Editing a minibinder against a CheY-like chemotaxis protein

The target was a CheY-like chemotaxis protein from Granulicella, or possibly one domain of it, and the starting design was a helical minibinder of 94 residues. All structures and outcomes here come from computational prediction, not measurement, and real binding may differ.

Target sequence: MKRVLVIDDEPITADTLGLIFRKRGFDTHVVYNVDAALDYVRESHPQLILCDITMPGRDGLEFMVELTRMNSACPVIVLTGYITNLPPVREQIRKMPQSTHVFLKPCPPEEILREAARMLSVAS

Starting design: GMSLNEILKEIEKSEDEEDAEEILEEAINSEEGQKFKKWLSEQAKKHELKPEFLIELMKALYREVKDSDDDEKEYAIFFVIQALAEIAKRLLAQ

The binder sat on the target mainly through its third and fourth helices. From the third, Met58, Tyr62 and Val65 lay along the target helix that carries Ile12, Thr16 and Leu19. From the fourth, Tyr75, Phe78 and Ile81 met the same helix, while Phe79 and Gln82 reached the target's proline-rich stretch from Pro106 to Pro109. The binder's Glu74 formed a salt bridge with target Lys23, and its Lys89 did so with target Asp9 and Asp52.

Each trial made a few edits to the binder and was compared with the incumbent, the best design up to that point.

Trial 1. Changing leucine 24 to tyrosine, serine 68 to glutamate and phenylalanine 78 to threonine gave a variant predicted to bind far more weakly. It had no reliable pose. The binder's Phe78 had rested against target Thr13, Thr16, Leu17, Ile20 and Pro109, a largely nonpolar patch that a small, polar threonine would struggle to cover. That is the likeliest cause, although Ser68 had made a backbone hydrogen bond to target Lys23, and Tyr24, away from the interface, could have disturbed the fold.

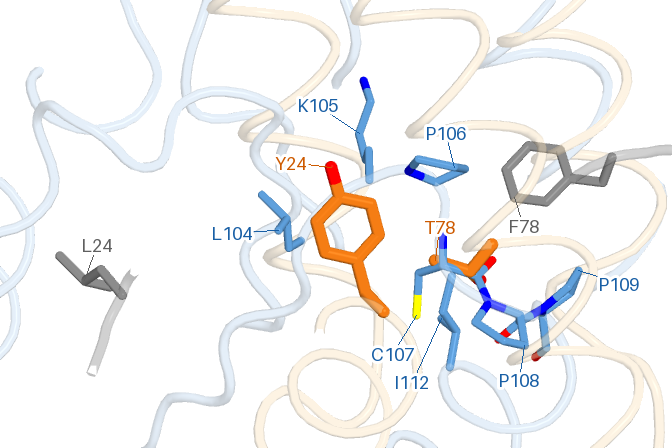
Phenylalanine 78 to threonine and leucine 24 to tyrosine, overlaid on the earlier pose near target Leu104 to Pro109 and Ile112, with old side chains gray, new ones orange and target residues blue. Here and below, any dashes link polar atoms that lie close in one sampled model; the text counts only contacts that most of the models share.

Trial 2. Valine 65 to aspartate and phenylalanine 79 to lysine together were predicted to make binding much weaker. Again no dependable pose emerged. The binder's Val65 had touched target Thr16 and Leu19, and its Phe79 had lain over target Pro106, Cys107 and Pro108. Both edits put a charge where a hydrophobic side chain had been, and the cost of shedding water from either could explain the result.

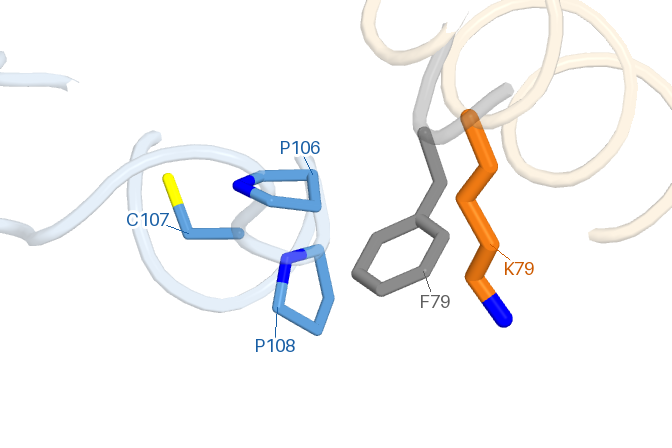
Phenylalanine 79 to lysine beside target Pro106, Cys107 and Pro108.

Trial 3. With asparagine 5 to histidine, isoleucine 55 to alanine and isoleucine 81 to valine, the design was predicted to bind far more weakly. Binder position 5 lay off the interface, and position 55 only grazed target Ile12 before and after. Val81, a carbon shorter than isoleucine, kept target Thr13 but lost Thr16, and the binder's Tyr75 came away from target Ile20. Looser packing may have contributed, though these changes seem modest for so large a drop.

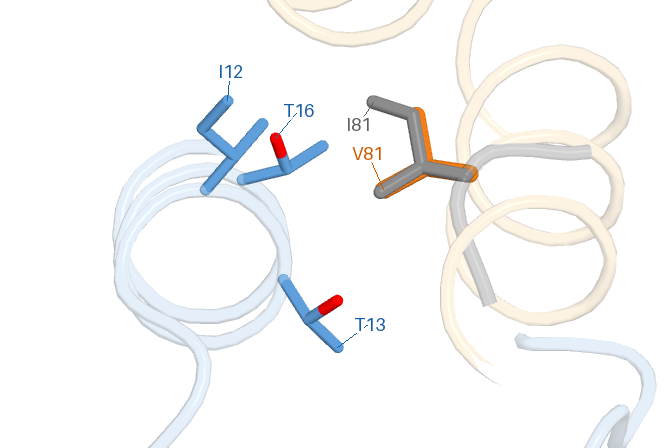
Isoleucine 81 to valine near target Ile12, Thr13 and Thr16.

Trial 4. Alanine 27 to valine came with isoleucine 55 to alanine, and the pair was predicted to bind more weakly. Binder position 27 made no lasting target contact, and position 55 lost its light touch on target Ile12. The pose shifted, parting the binder's Met58 from target Glu10 and breaking the salt bridges from its Lys89 to target Asp9 and Asp52. The edits may have acted indirectly, by altering how the binder's helices fitted together.

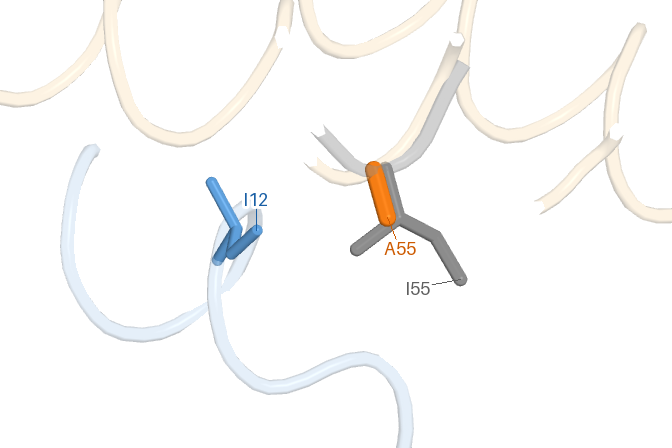
Isoleucine 55 to alanine next to target Ile12.

Trial 5. Methionine 58 to valine and glutamine 82 to glycine produced a design expected to bind much more weakly. Its placement on the target was uncertain. The binder's Met58 had reached target Glu10 and Ile12, while its Gln82 had leaned on target Pro106 and hydrogen bonded to the backbone of Cys107. Valine has less reach than methionine, and glycine both removes the side chain and tends to destabilize a helix, so either could have been responsible.

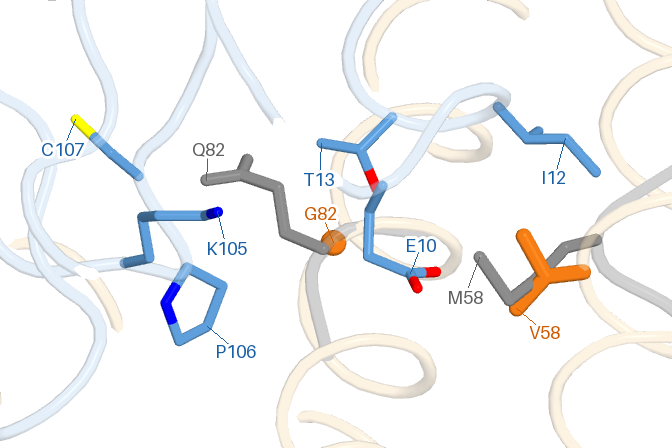
Methionine 58 to valine and glutamine 82 to glycine, with target Glu10, Ile12, Thr13 and Lys105 to Cys107.

Trial 6. The edits were lysine 13 to glutamate, tyrosine 62 to phenylalanine and isoleucine 81 to leucine, and predicted binding was far weaker. Binder position 13 stayed clear of the target. Phe62 kept target Asp15 and Thr16 but traded Leu19 for Ile12, and Leu81 traded target Thr13 for Ile12. The binder's Lys59 and Lys66 also lost their packing, and Val65 its backbone hydrogen bond to target Lys23. Even conservative swaps apparently could unsettle the third helix.

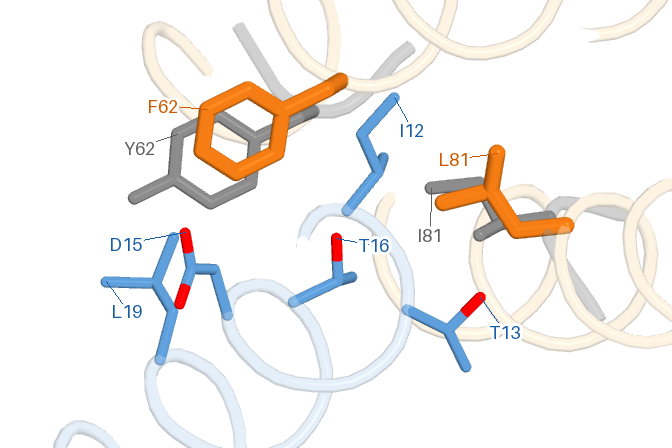
Tyrosine 62 to phenylalanine and isoleucine 81 to leucine along target Ile12, Thr13, Asp15, Thr16 and Leu19.

Trial 7. After glutamate 12 to arginine and isoleucine 28 to valine, the variant was predicted to bind about as tightly as before. Neither binder position held a steady contact with the target in either form, which may be why even a charge reversal was tolerated. The starting design remained the incumbent.

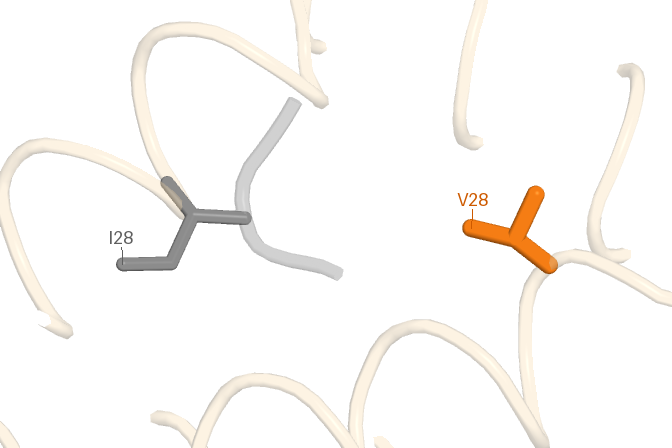
Isoleucine 28 to valine, with the old binder overlaid on the new pose and no target residue near enough to draw.

Trial 8. Isoleucine 11 to methionine, methionine 58 to arginine and serine 68 to asparagine yielded a variant predicted to bind far more weakly. Arg58 made a salt bridge with target Glu10 and still touched Ile12, Asn68 kept the backbone hydrogen bond to target Lys23, and Met11 was off the interface. However, the binder's Tyr75 lost target Ile20, and its Phe79 lost target Cys107 and Pro108. The new ion pair seemingly could not make up for the lost aromatic packing.

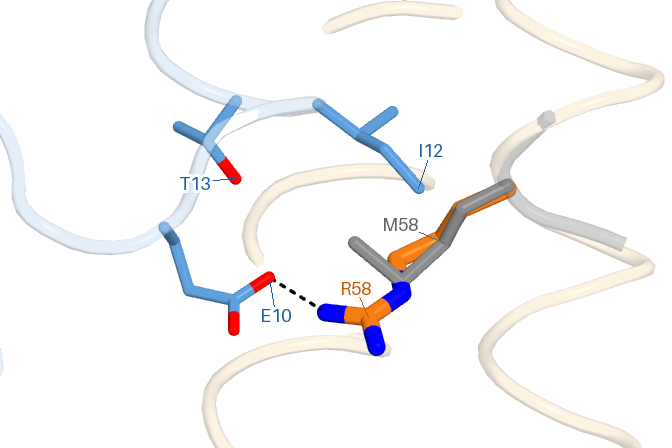
Methionine 58 to arginine near target Glu10, Ile12 and Thr13.

Trial 9. Much weaker binding was predicted for leucine 4 to lysine, phenylalanine 78 to valine and glutamine 82 to phenylalanine. No trustworthy pose was found. Valine is hydrophobic but far smaller than the ring it replaced, so together with the earlier threonine it hinted that binder position 78 needed bulk. Phe82 also could not make glutamine's side-chain hydrogen bond to target Cys107, which leaves the blame open. Leu4 had made no steady target contact.

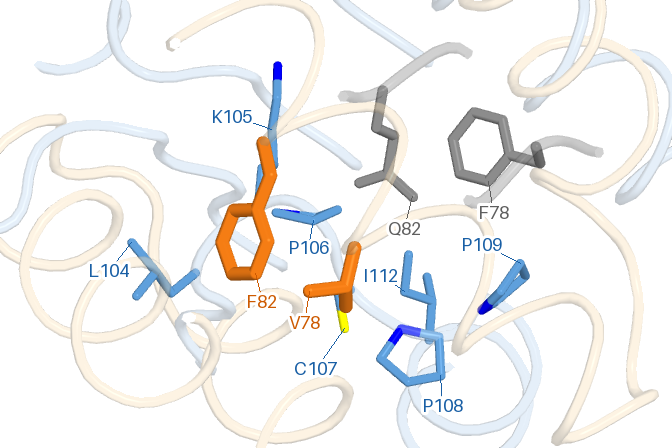
Phenylalanine 78 to valine and glutamine 82 to phenylalanine, overlaid on the earlier pose beside target Leu104 to Pro109 and Ile112.

Trial 10. Combining leucine 8 to isoleucine, phenylalanine 36 to glycine and isoleucine 81 to leucine gave a design predicted to bind more weakly. As in trial 6, Leu81 kept target Thr16 and lost Thr13, suggesting that leucine's branching fitted this spot less well. The binder's Leu4 picked up target Pro106. The other edits were outside the interface, though a glycine in place of Phe36 could have weakened the second helix.

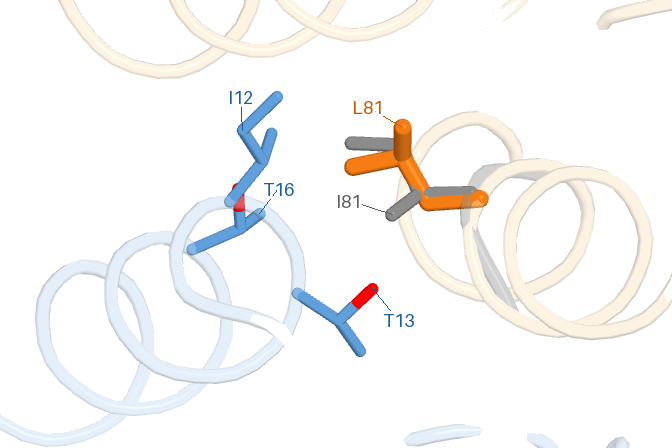
Isoleucine 81 to leucine facing target Ile12, Thr13 and Thr16.

Trial 11. Tyrosine 75 to proline and lysine 89 to arginine left the design predicted to bind far more weakly. The pose could not be established. The binder's Tyr75 had nestled among target Ile20, Pro109, Glu110 and Leu113 and hydrogen bonded to Arg24. Proline offers neither the aromatic ring nor the hydroxyl and can disrupt a helix. It is a stronger suspect than Arg89, which retained the positive charge that had paired with target Asp9 and Asp52.

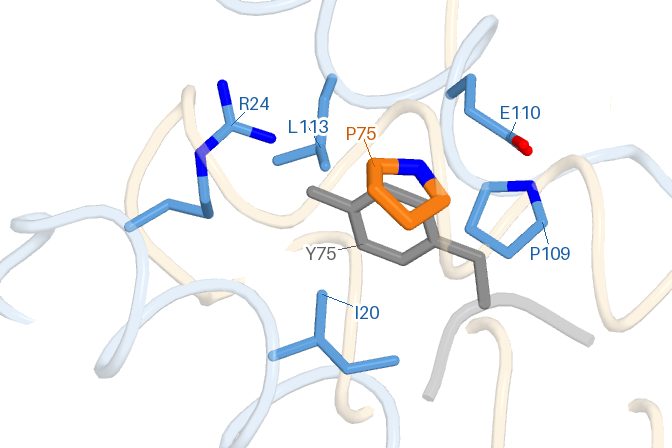
Tyrosine 75 to proline, overlaid on the earlier pose among target Ile20, Arg24, Pro109, Glu110 and Leu113.

Trial 12. Leucine 4 to asparagine and glutamate 74 to leucine gave a variant predicted to bind more tightly. Position 74 gave up its salt bridge with target Lys23 and instead packed against Leu19 and Ile20, natural partners for a leucine. The pose shifted, and the binder's Asp71 took over the bridge to Lys23. Its Gln34 gained a hydrogen bond to the backbone of target Lys105 and its Arg90 settled against target Tyr82, while Tyr62 and Val65 lost some packing. Leu74 is the plausible driver, although Asn4, off the interface, was not tested separately. This design became the incumbent.

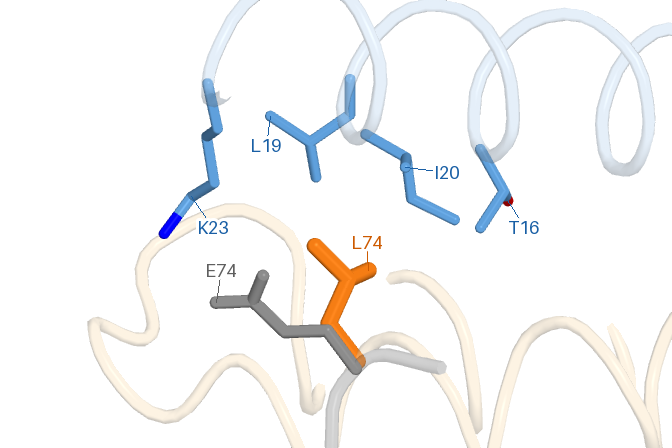
Glutamate 74 to leucine beside target Thr16, Leu19, Ile20 and Lys23.

Trial 13. On the new incumbent, glutamine 82 to alanine and alanine 83 to leucine were predicted to make binding much weaker. Ala82 lost the hydrogen bond to target Cys107 and only brushed Thr13 and Pro106, while Leu83 touched Pro106 just as alanine had. The pose moved, and the binder's Gln34 and Lys37 lost their contacts with target Lys105 and Pro106, respectively. Gln82 had probably helped fix the binder against this loop, though crowding by Leu83 could also have displaced it.

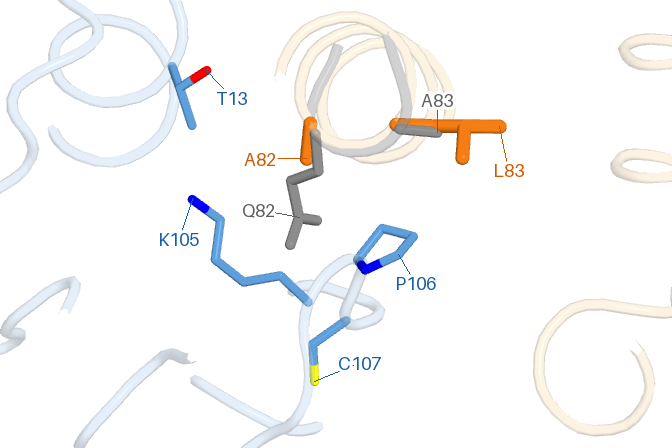
Glutamine 82 to alanine and alanine 83 to leucine near target Thr13, Lys105, Pro106 and Cys107.

Trial 14. With methionine 2 to leucine and leucine 74 to tryptophan, the design was predicted to bind more weakly. Binder position 2 had no steady target contact in this comparison. Trp74 touched target Ile20 and Lys23 but not Leu19, which the binder's Tyr62 and Lys66 picked up, and Asp71 switched from target Lys23 to Arg24. The large indole may have suited this spot less well than a compact leucine.

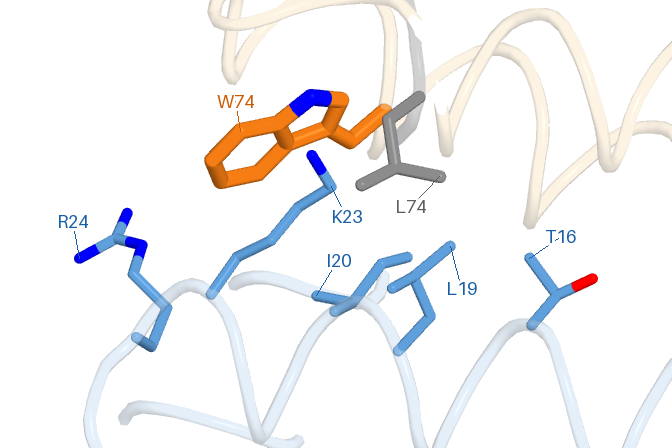
Leucine 74 to tryptophan alongside target Thr16, Leu19, Ile20, Lys23 and Arg24.

Trial 15. Glutamate 12 to glutamine, isoleucine 77 to histidine and arginine 90 to histidine resulted in a design predicted to bind more tightly. None of the new side chains made a lasting target contact, and binder position 90 even lost its hydrogen bond and packing with target Tyr82. The contacts did not explain the gain. All three edits were carried forward into the new incumbent.

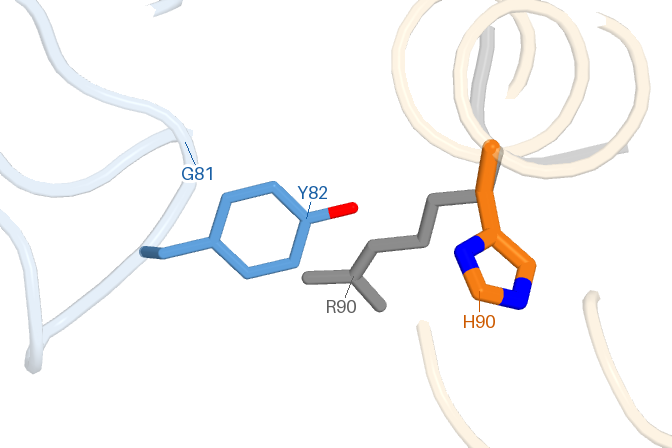
Arginine 90 to histidine on the binder, near target Gly81 and Tyr82.

Trial 16. Glutamate 17 to aspartate and aspartate 71 to glutamate left predicted binding essentially unchanged. Binder position 17 was off the interface, and the longer Glu71 paired with target Arg24 instead of Lys23. Either basic neighbor seemed an acceptable partner for an acid here. The incumbent was kept.

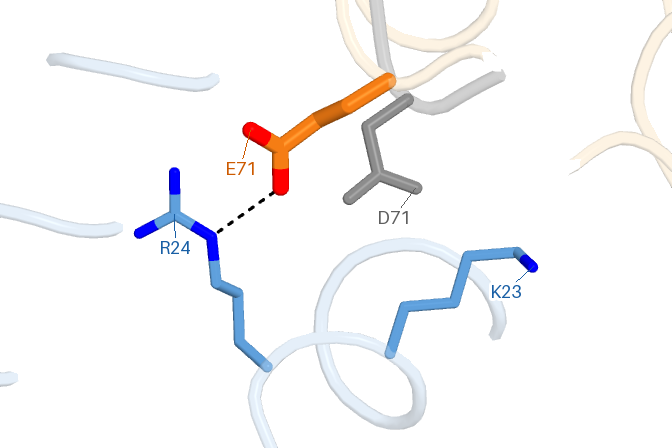
Aspartate 71 to glutamate near target Lys23 and Arg24.

Trial 17. Changing aspartate 69 to alanine and aspartate 71 to lysine gave a variant predicted to bind more weakly. Lys71 lost the salt bridge to target Lys23 and brought a positive charge close to Arg24, while Ala69 lost a faint contact with Lys23. The binder's Gln34 also slipped off target Leu104. Removing acids and adding a base beside this positive patch probably turned attraction into repulsion.

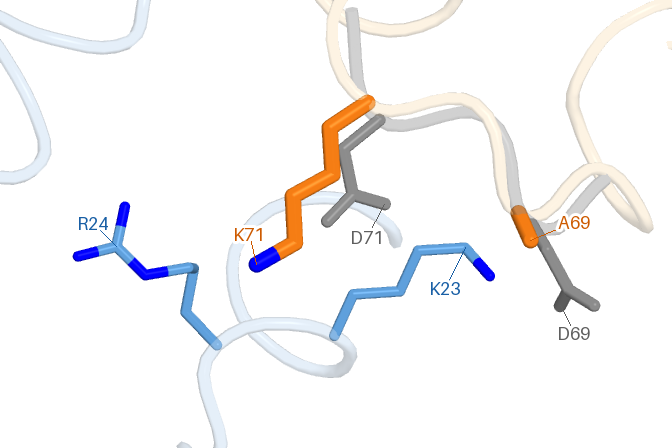
Aspartate 71 to lysine and aspartate 69 to alanine by target Lys23 and Arg24.

Trial 18. Aspartate 71 to glutamate, isoleucine 81 to alanine and alanine 85 to isoleucine made a design predicted to bind far more weakly. Glu71 again paired with target Arg24, which had been tolerated in trial 16, so suspicion fell on the other edits. Ala81 scarcely reached target Ile12 and Thr13, while Ile85 pressed against Glu10 and Ile12. The pose shifted, and although Leu74 and Phe78 gained packing, the binder's Gln34 and Lys37 lost their hydrogen bonds to the target backbone. Moving the bulk one turn along the helix may have tipped the binder away from those loops.

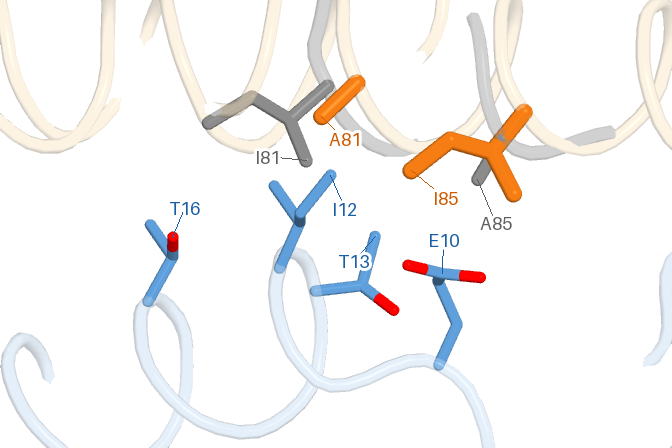
Isoleucine 81 to alanine and alanine 85 to isoleucine, with target Glu10, Ile12, Thr13 and Thr16.

The best design overall came from trial 15. It carried leucine 4 to asparagine, glutamate 12 to glutamine, glutamate 74 to leucine, isoleucine 77 to histidine and arginine 90 to histidine. It was predicted to bind more tightly than the start, with a confidently modelled interface.

Final design: GMSNNEILKEIQKSEDEEDAEEILEEAINSEEGQKFKKWLSEQAKKHELKPEFLIELMKALYREVKDSDDDEKLYAHFFVIQALAEIAKHLLAQ

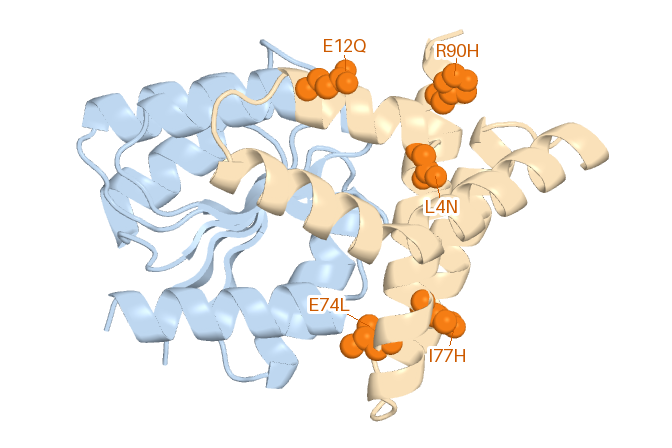
The whole final complex, with the target pale blue, the binder pale orange and side chains that differ from the start as orange spheres.

Because edits always came in groups, the lessons for single positions are inferences. The predictions favored a hydrophobic face on the binder's fourth helix: aromatic Tyr75 and Phe78 against target Ile20 and Pro109, Phe79 over target Pro106 to Pro108, and isoleucine at 81 against target Ile12 and Thr13. At binder position 74, next to target Leu19 and Ile20, they preferred leucine to glutamate or tryptophan. Met58 and Tyr62 added packing around target Ile12.

Around that core, the predictions favored well-placed polar groups: Gln82 for the backbone of target Cys107, an acid at binder position 71 for target Lys23 or Arg24, and Lys89 near target Asp9 and Asp52. In the best design, the binder's Gln34 and Lys37 also bonded to the backbone of target Lys105 and Gly81, respectively. The changes to avoid, on these predictions, were shrinking or charging the aromatic anchors, putting proline or glycine into the helices, moving bulk from position 81 to 85, and placing a positive charge beside target Lys23 and Arg24.